Biochemist: The target is an S24 family peptidase from Parabacteroides: MKTNFEDIREAGYCYAAFRVVGDSMDNGLRDSFEDGDKLLVLPVSIEELKEGQSGFWVLEVGSSILFKQITKYDRGSETIVCHSLNPNYKDISVSVGQINKAYRVVQRRSKHTLYPAYEDI

The starting minibinder is: GYKVEVKGNEIRFKAKMRQREKLLYAFADTFLDHGINFIFIARPENPEDGSDESAVHVTIVPPKDPSIIELGVKLAKEILSQ

Predicted structure:
Amino acid sequence: MKTNFEDIREAGYCYAAFRVVGDSMDNGLRDSFEDGDKLLVLPVSIEELKEGQSGFWVLEVGSSILFKQITKYDRGSETIVCHSLNPNYKDISVSVGQINKAYRVVQRRSKHTLYPAYEDI
Amino acid sequence: GYKVEVKGNEIRFKAKMRQREKLLYAFADTFLDHGINFIFIARPENPEDGSDESAVHVTIVPPKDPSIIELGVKLAKEILSQ
Repeated sequence: MKTNFEDIREAGYCYAAFRVVGDSMDNGLRDSFEDGDKLLVLPVSIEELKEGQSGFWVLEVGSSILFKQITKYDRGSETIVCHSLNPNYKDISVSVGQINKAYRVVQRRSKHTLYPAYEDI
Repeated sequence: GYKVEVKGNEIRFKAKMRQREKLLYAFADTFLDHGINFIFIARPENPEDGSDESAVHVTIVPPKDPSIIELGVKLAKEILSQ
């Protein structure tokens, strides 16, 4: 069942949690993301996404889950530019109409951390 | 002791508002180590009466076998006992 985002916002405490898969957001620097890192994310409506918020996002696009940095929203074409921190991956454009769910990444925990310290982003 | 209900892929229980962050992090640490993404919602219950209780729903995505649900139930009970 899909979560009703309006109910989530009214509840006042709602998170989703995702595990990073693959190396597309890993550039070898401490502030990038490795496979296995843990993300805490906030559900965001598509209308709020269109407000041009940059940052790190988890997106459900069709049947795929993407973890990317949004660097641009083009209002004319209603597309966002998704950037991978790993330079071996090229930027991709995603139509907002193809996005089923959006989550803004707000905390992460490295798989290498010995203590449970989720860090704000 | 603690009443933890299961409805499909959702684990439901009551918790005090002060326990929400500890529960979230415990589920994140445990479930993500098993490759299980999830949604955590805590809704205040009867705040108009001064209650500090929340209704907590933990929904796994996608639905997984019963062993993950059982692990989640055990985890909830462990934290609630603290």

All structures and outcomes here are computed predictions, not measurements.

Is N37K+F38M predicted to bind more tightly or loosely than the starting template?

Structural biologist: Neither; predicted affinity is about the same, so the template stays. In a binder loop, Lys37 still rests against target Phe18 but loses asparagine's hydrogen bond to the target's Arg19 backbone. On binder strand 3, Met38 keeps phenylalanine's packing and backbone pairing with target Ala17, which may explain the tolerance.

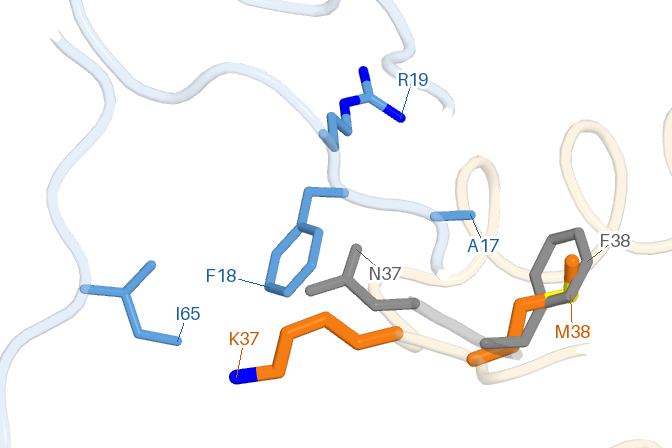
N37K+F38M near target Ala17, Phe18 and Arg19, with old side chains gray, new ones orange and target residues blue. Throughout, dashed lines are the polar contacts of just the one model drawn; only those that persist from model to model count as bonds in the text.

Biochemist: What is the verdict on E21D+L32A+I41T?

Structural biologist: Much looser, by prediction. On binder helix 1, Leu32 touches target Ala17, Phe18, Arg19 and Lys38, whereas the small alanine reaches only Lys38. Binder Thr41 loses target Ile8, and binder Asp29 loses its salt bridge to Lys38. These losses seem to outweigh a new hydrogen bond from binder Asp21 to target Tyr13.

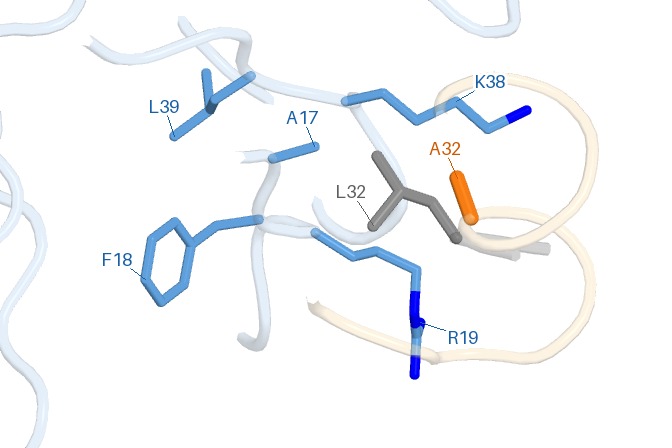
L32A beside target Ala17, Phe18, Arg19 and Lys38.

Biochemist: If built, would E21K+Y25P beat the template?

Structural biologist: Probably not; it is expected to fall far short. Binder Tyr25 lies against target Leu40 and Tyr118 and hydrogen-bonds to target Gln107. Proline gives all that up and, lacking an amide hydrogen, may distort helix 1. Binder Lys21 picks up a contact with target Glu6.

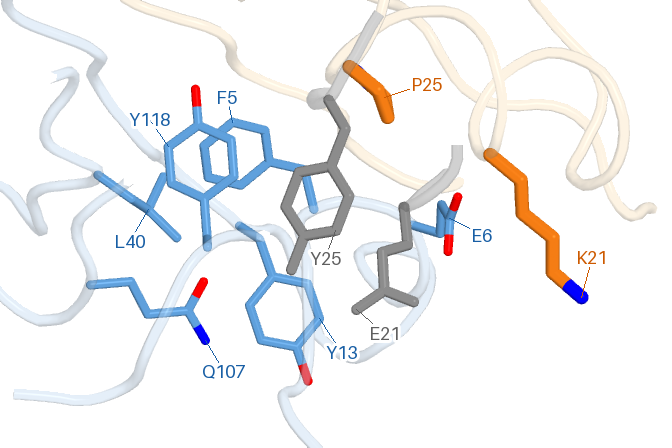
E21K+Y25P with target Glu6, Leu40, Gln107 and Tyr118.

Biochemist: Is binding impaired by A28D+D33E+I41E?

Structural biologist: Yes, in the prediction. On helix 1, binder Asp28 gains a salt bridge to target Arg109, but binder Glu33 loses aspartate's bridge to target Lys38. Binder Glu41 no longer reaches target Ile8. The binder also shifts, pulling its Arg20 and Leu24 off target Tyr13, so the new charge pair may come at the expense of packing.

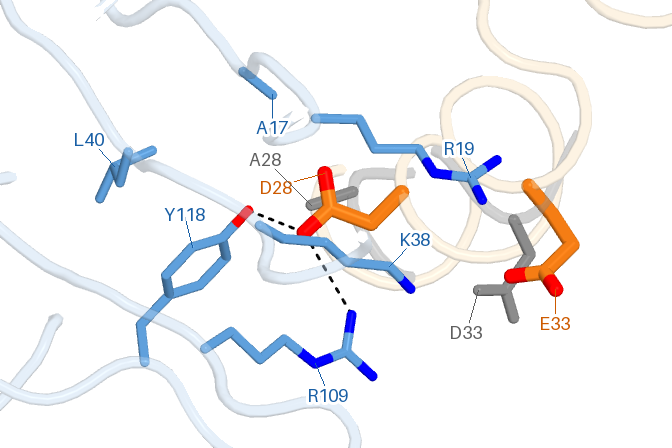
A28D+D33E near target Lys38, Arg109 and Tyr118.

Biochemist: Does L24I+F40Y+A42K gain or lose affinity?

Structural biologist: It loses a great deal of predicted affinity. Binder Tyr40 and Lys42 preserve strand 3's backbone pairing, but Tyr40 and the helix's Ile24 both lose their predecessors' packing against target Tyr13. Even conservative edits may spoil the fit around that ring.

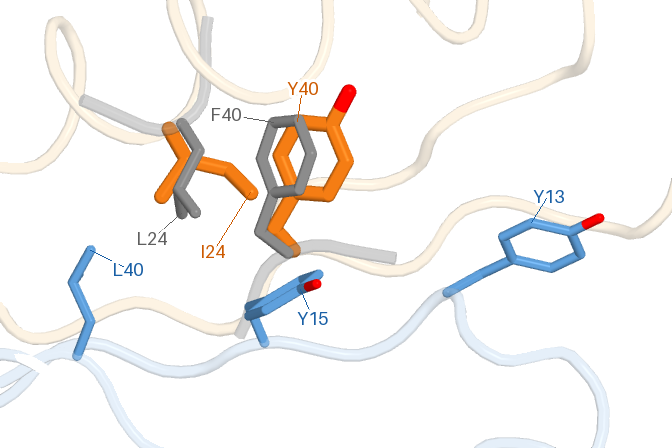
L24I+F40Y with target Tyr13, Tyr15 and Leu40.

Biochemist: Is R20E+E21K+L32R a tighter or looser binder than the template?

Structural biologist: Far looser, as modelled. Its placement is too uncertain to describe new contacts. The edits reverse two charges on helix 1, including binder Arg20, which normally leans on target Tyr13, and put a charge in place of the well-packed binder Leu32. Any of these could contribute.

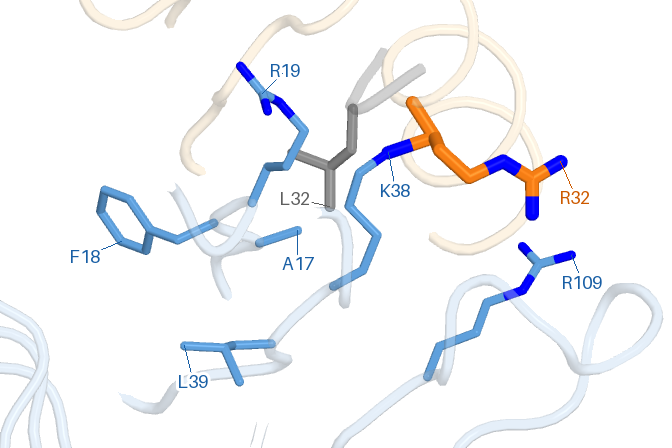
L32R with target Ala17, Phe18, Arg19 and Lys38.

Biochemist: Your verdict on A28V+A42S: tighter, looser or the same?

Structural biologist: Tighter, by prediction, and this design becomes the template. Binder Val28 meets target Lys38, where alanine touches target Tyr118. Binder Ser42 keeps alanine's backbone bond and packing with target Tyr13. Valine's extra nonpolar bulk may fill space beside the helix, but neither edit is tested alone.

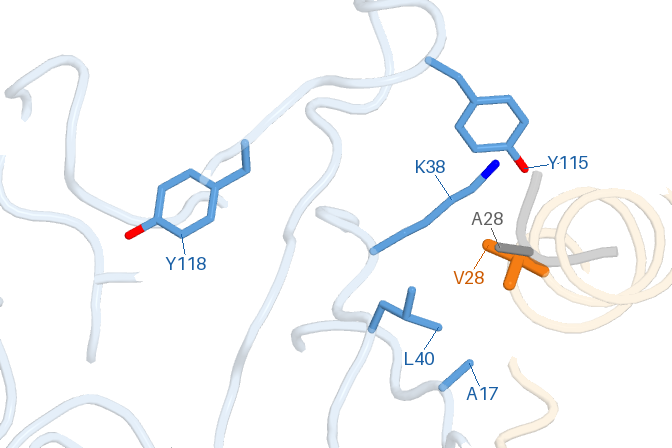
A28V near target Lys38, Leu40 and Tyr118.

Biochemist: Would L32N+P47K outdo this template?

Structural biologist: Probably not; predicted binding is far weaker. Binder Asn32 adds a hydrogen bond to the target's Ala17 backbone but loses target Phe18. Binder Tyr25 and Asp29 also lose contacts, while the loop's residue 47 has no lasting contact either way. A polar bond seems a poor substitute for leucine's hydrophobic surface.

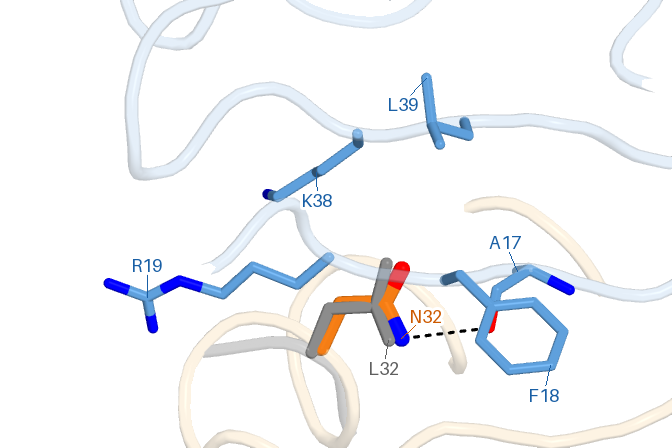
L32N beside target Ala17, Phe18 and Arg19.

Biochemist: Does G35Y+S42F impair binding?

Structural biologist: Yes, severely, in the model. The binder's loop gains packing and a hydrogen bond from Tyr35 to target Arg19, which glycine only grazes. However, binder residues 24, 40 and 42 all stop packing against target Tyr13, suggesting that phenylalanine crowds a spot suited to alanine or serine.

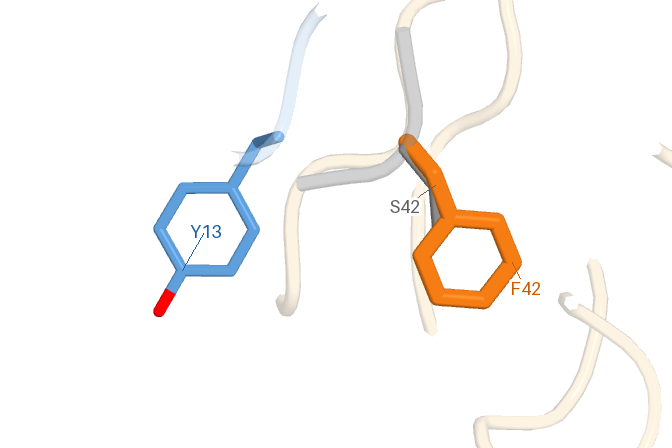
S42F beside target Tyr13.

Biochemist: Does affinity rise or fall with V28Q+D33E?

Structural biologist: It is predicted to fall. Binder Gln28 keeps valine's contact with target Lys38 and adds packing and a hydrogen bond with target Tyr118. Binder Glu33 retains the salt bridge this time but loses a backbone bond to target Arg19, and binder Tyr25 releases target Gln107. The longer side chains may unsettle the helix's fit.

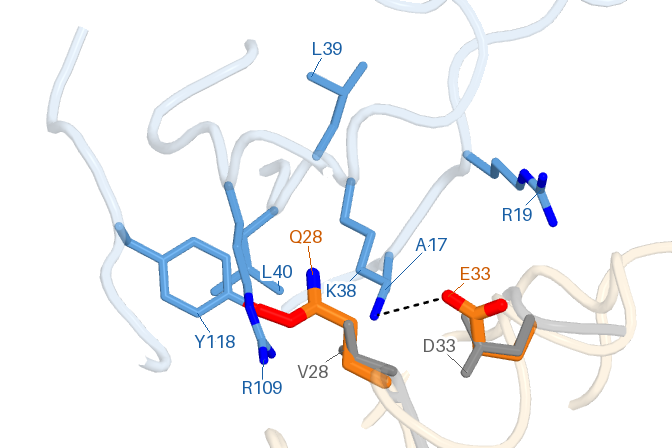
V28Q+D33E with target Arg19, Lys38 and Tyr118.

Biochemist: Relative to the template, is I41S+V58I+I69L tighter or looser?

Structural biologist: Tighter, as computed, so all three edits carry forward. Binder Ser41 touches target Cys14, just as isoleucine does. Binder positions 58, on strand 4, and 69, on helix 2, make no consistent target contact before or after. The contacts don't explain this gain.

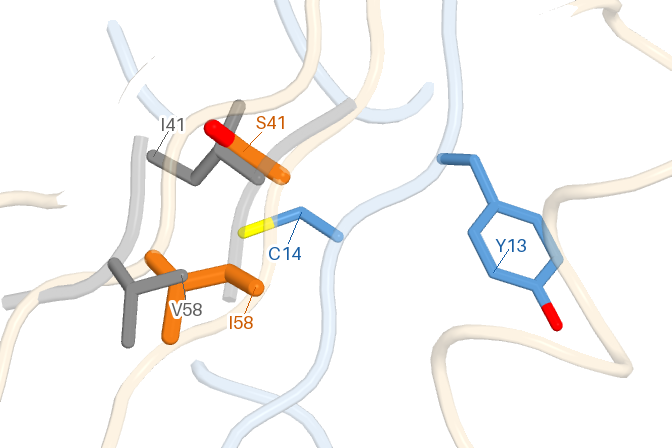
I41S+V58I, with target Tyr13 and Cys14.

Biochemist: How do you call I39L+F40E?

Structural biologist: Much looser, in the prediction. On strand 3, binder Leu39 settles against target Cys14 and Ala16, which isoleucine only brushes. Binder Glu40 trades phenylalanine's packing against target Tyr13 for a hydrogen bond, and binder Leu24 loses that ring too. A carboxylate probably suits this hydrophobic cluster poorly.

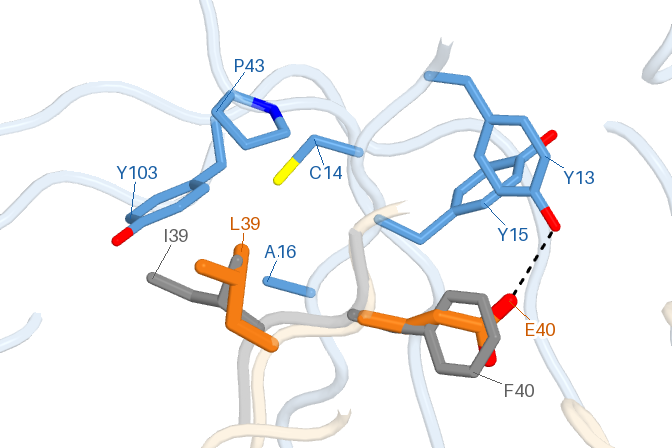
I39L+F40E near target Tyr13, Cys14, Tyr15 and Ala16.

Biochemist: Would E21Q+N37M+S41L bind better than the template?

Structural biologist: Probably not; it is expected to be far weaker. Binder Gln21 still skims target Tyr13, and binder Leu41 still meets target Cys14. But binder Met37 cannot make asparagine's hydrogen bond to target Arg19, and binder Leu32 and Asp33 lose their backbone bonds there too. Since the Lys37 design tolerates the first loss, the wider detachment may matter more.

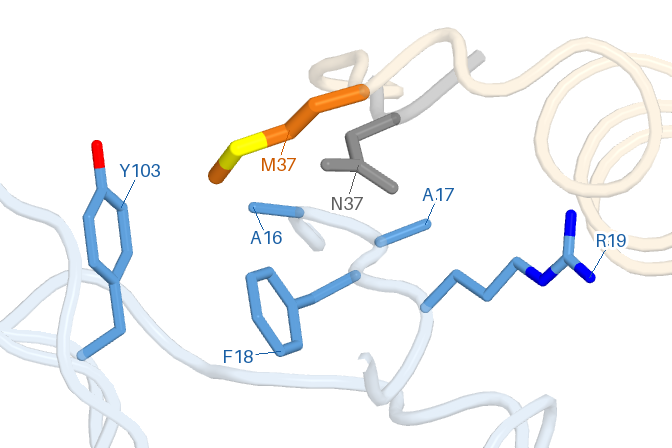
N37M beside target Phe18 and Arg19.

Biochemist: Is binding harmed by L24F+V28I+D29S?

Structural biologist: Yes, predicted binding drops sharply. On helix 1, binder Asp29 bridges to target Lys38 and Arg109 and hydrogen-bonds to target Tyr118; neutral serine does none of this. The binder moves, with its Phe24 leaving target Tyr13 and Tyr15, its Ile28 leaving Tyr118, and both meeting target Phe5. Lost charge pairing and added bulk could each be responsible.

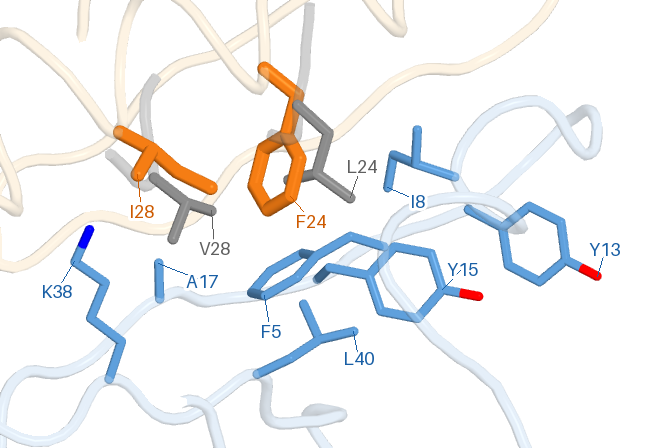
L24F+V28I with target Phe5, Tyr13, Tyr15 and Leu40.

Biochemist: Does E48D+V56E gain or lose affinity?

Structural biologist: It loses predicted affinity. Neither binder position, 48 in a loop or 56 on strand 4, steadily engages the target before or after, so contacts offer no explanation. Replacing a strand-favoring valine with a charge might disturb the binder's own fold.

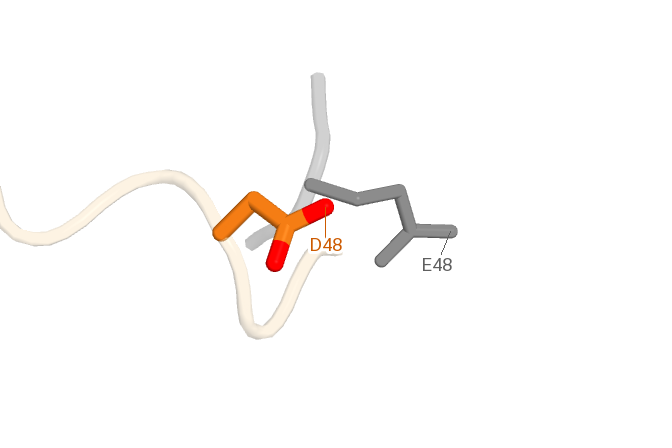
E48D, with no target residue near enough to draw.

Biochemist: Is Y25H+L32V tighter or looser?

Structural biologist: Much looser, by prediction. Binder His25 keeps target Tyr118 but loses target Leu40 and Gln107. Binder Val32 loses target Phe18 and the backbone bond to target Arg19. Both replacements may be too short for their sites.

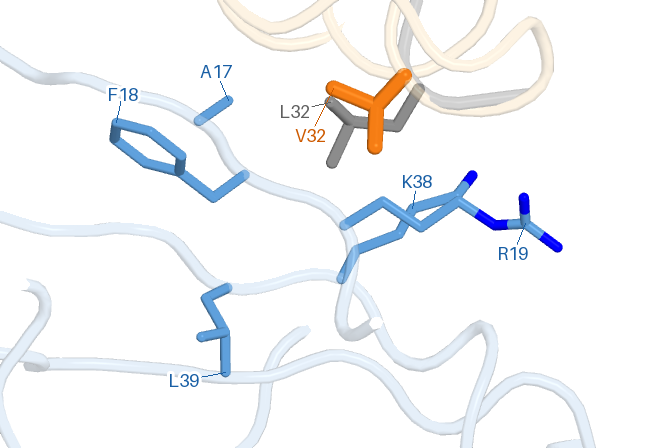
L32V near target Ala17, Phe18, Arg19 and Lys38.

Biochemist: Which design is best overall?

Structural biologist: The one carrying A28V+I41S+A42S+V58I+I69L, which has a confidently modelled interface and is predicted to bind better than the start: GYKVEVKGNEIRFKAKMRQREKLLYAFVDTFLDHGINFIFSSRPENPEDGSDESAVHITIVPPKDPSILELGVKLAKEILSQ

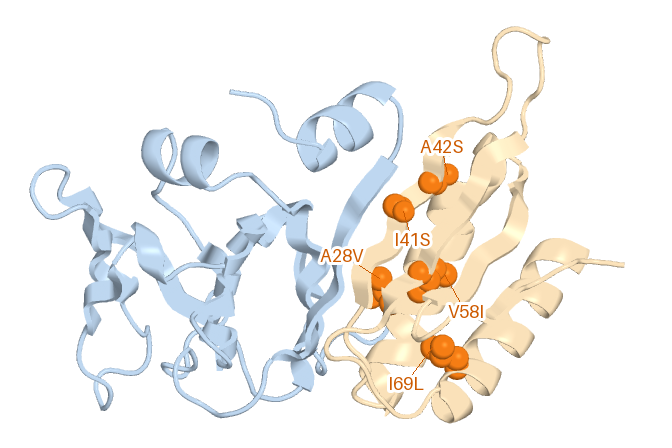
The final complex, with the target pale blue, the binder pale orange and side chains that differ from the start as orange spheres.

Biochemist: So what does this target want from a binder?

Structural biologist: The predictions favor a strand whose residues 38, 40 and 42 pair with the backbone of target Ala17, Tyr15 and Tyr13, beside a closely fitted helix. Around Tyr13, they favor binder Arg20, hydrophobic Leu24 and Phe40, and a small residue at 42.

Along the binder's helix, they favor Tyr25 spanning target Leu40, Gln107 and Tyr118, a compact nonpolar residue at 28, and Leu32 reaching target Phe18. Binder Asp29 complements target Lys38 and Arg109, with binder Asp33 also engaging Lys38.

Designs fare worse with helix proline, polar residues at binder position 28, shortened side chains at 25 or 32, charge at 40 or bulk at 42, although grouped edits leave individual blame uncertain. Above all, the predictions favor keeping the existing packing over trading it for a new hydrogen bond or salt bridge.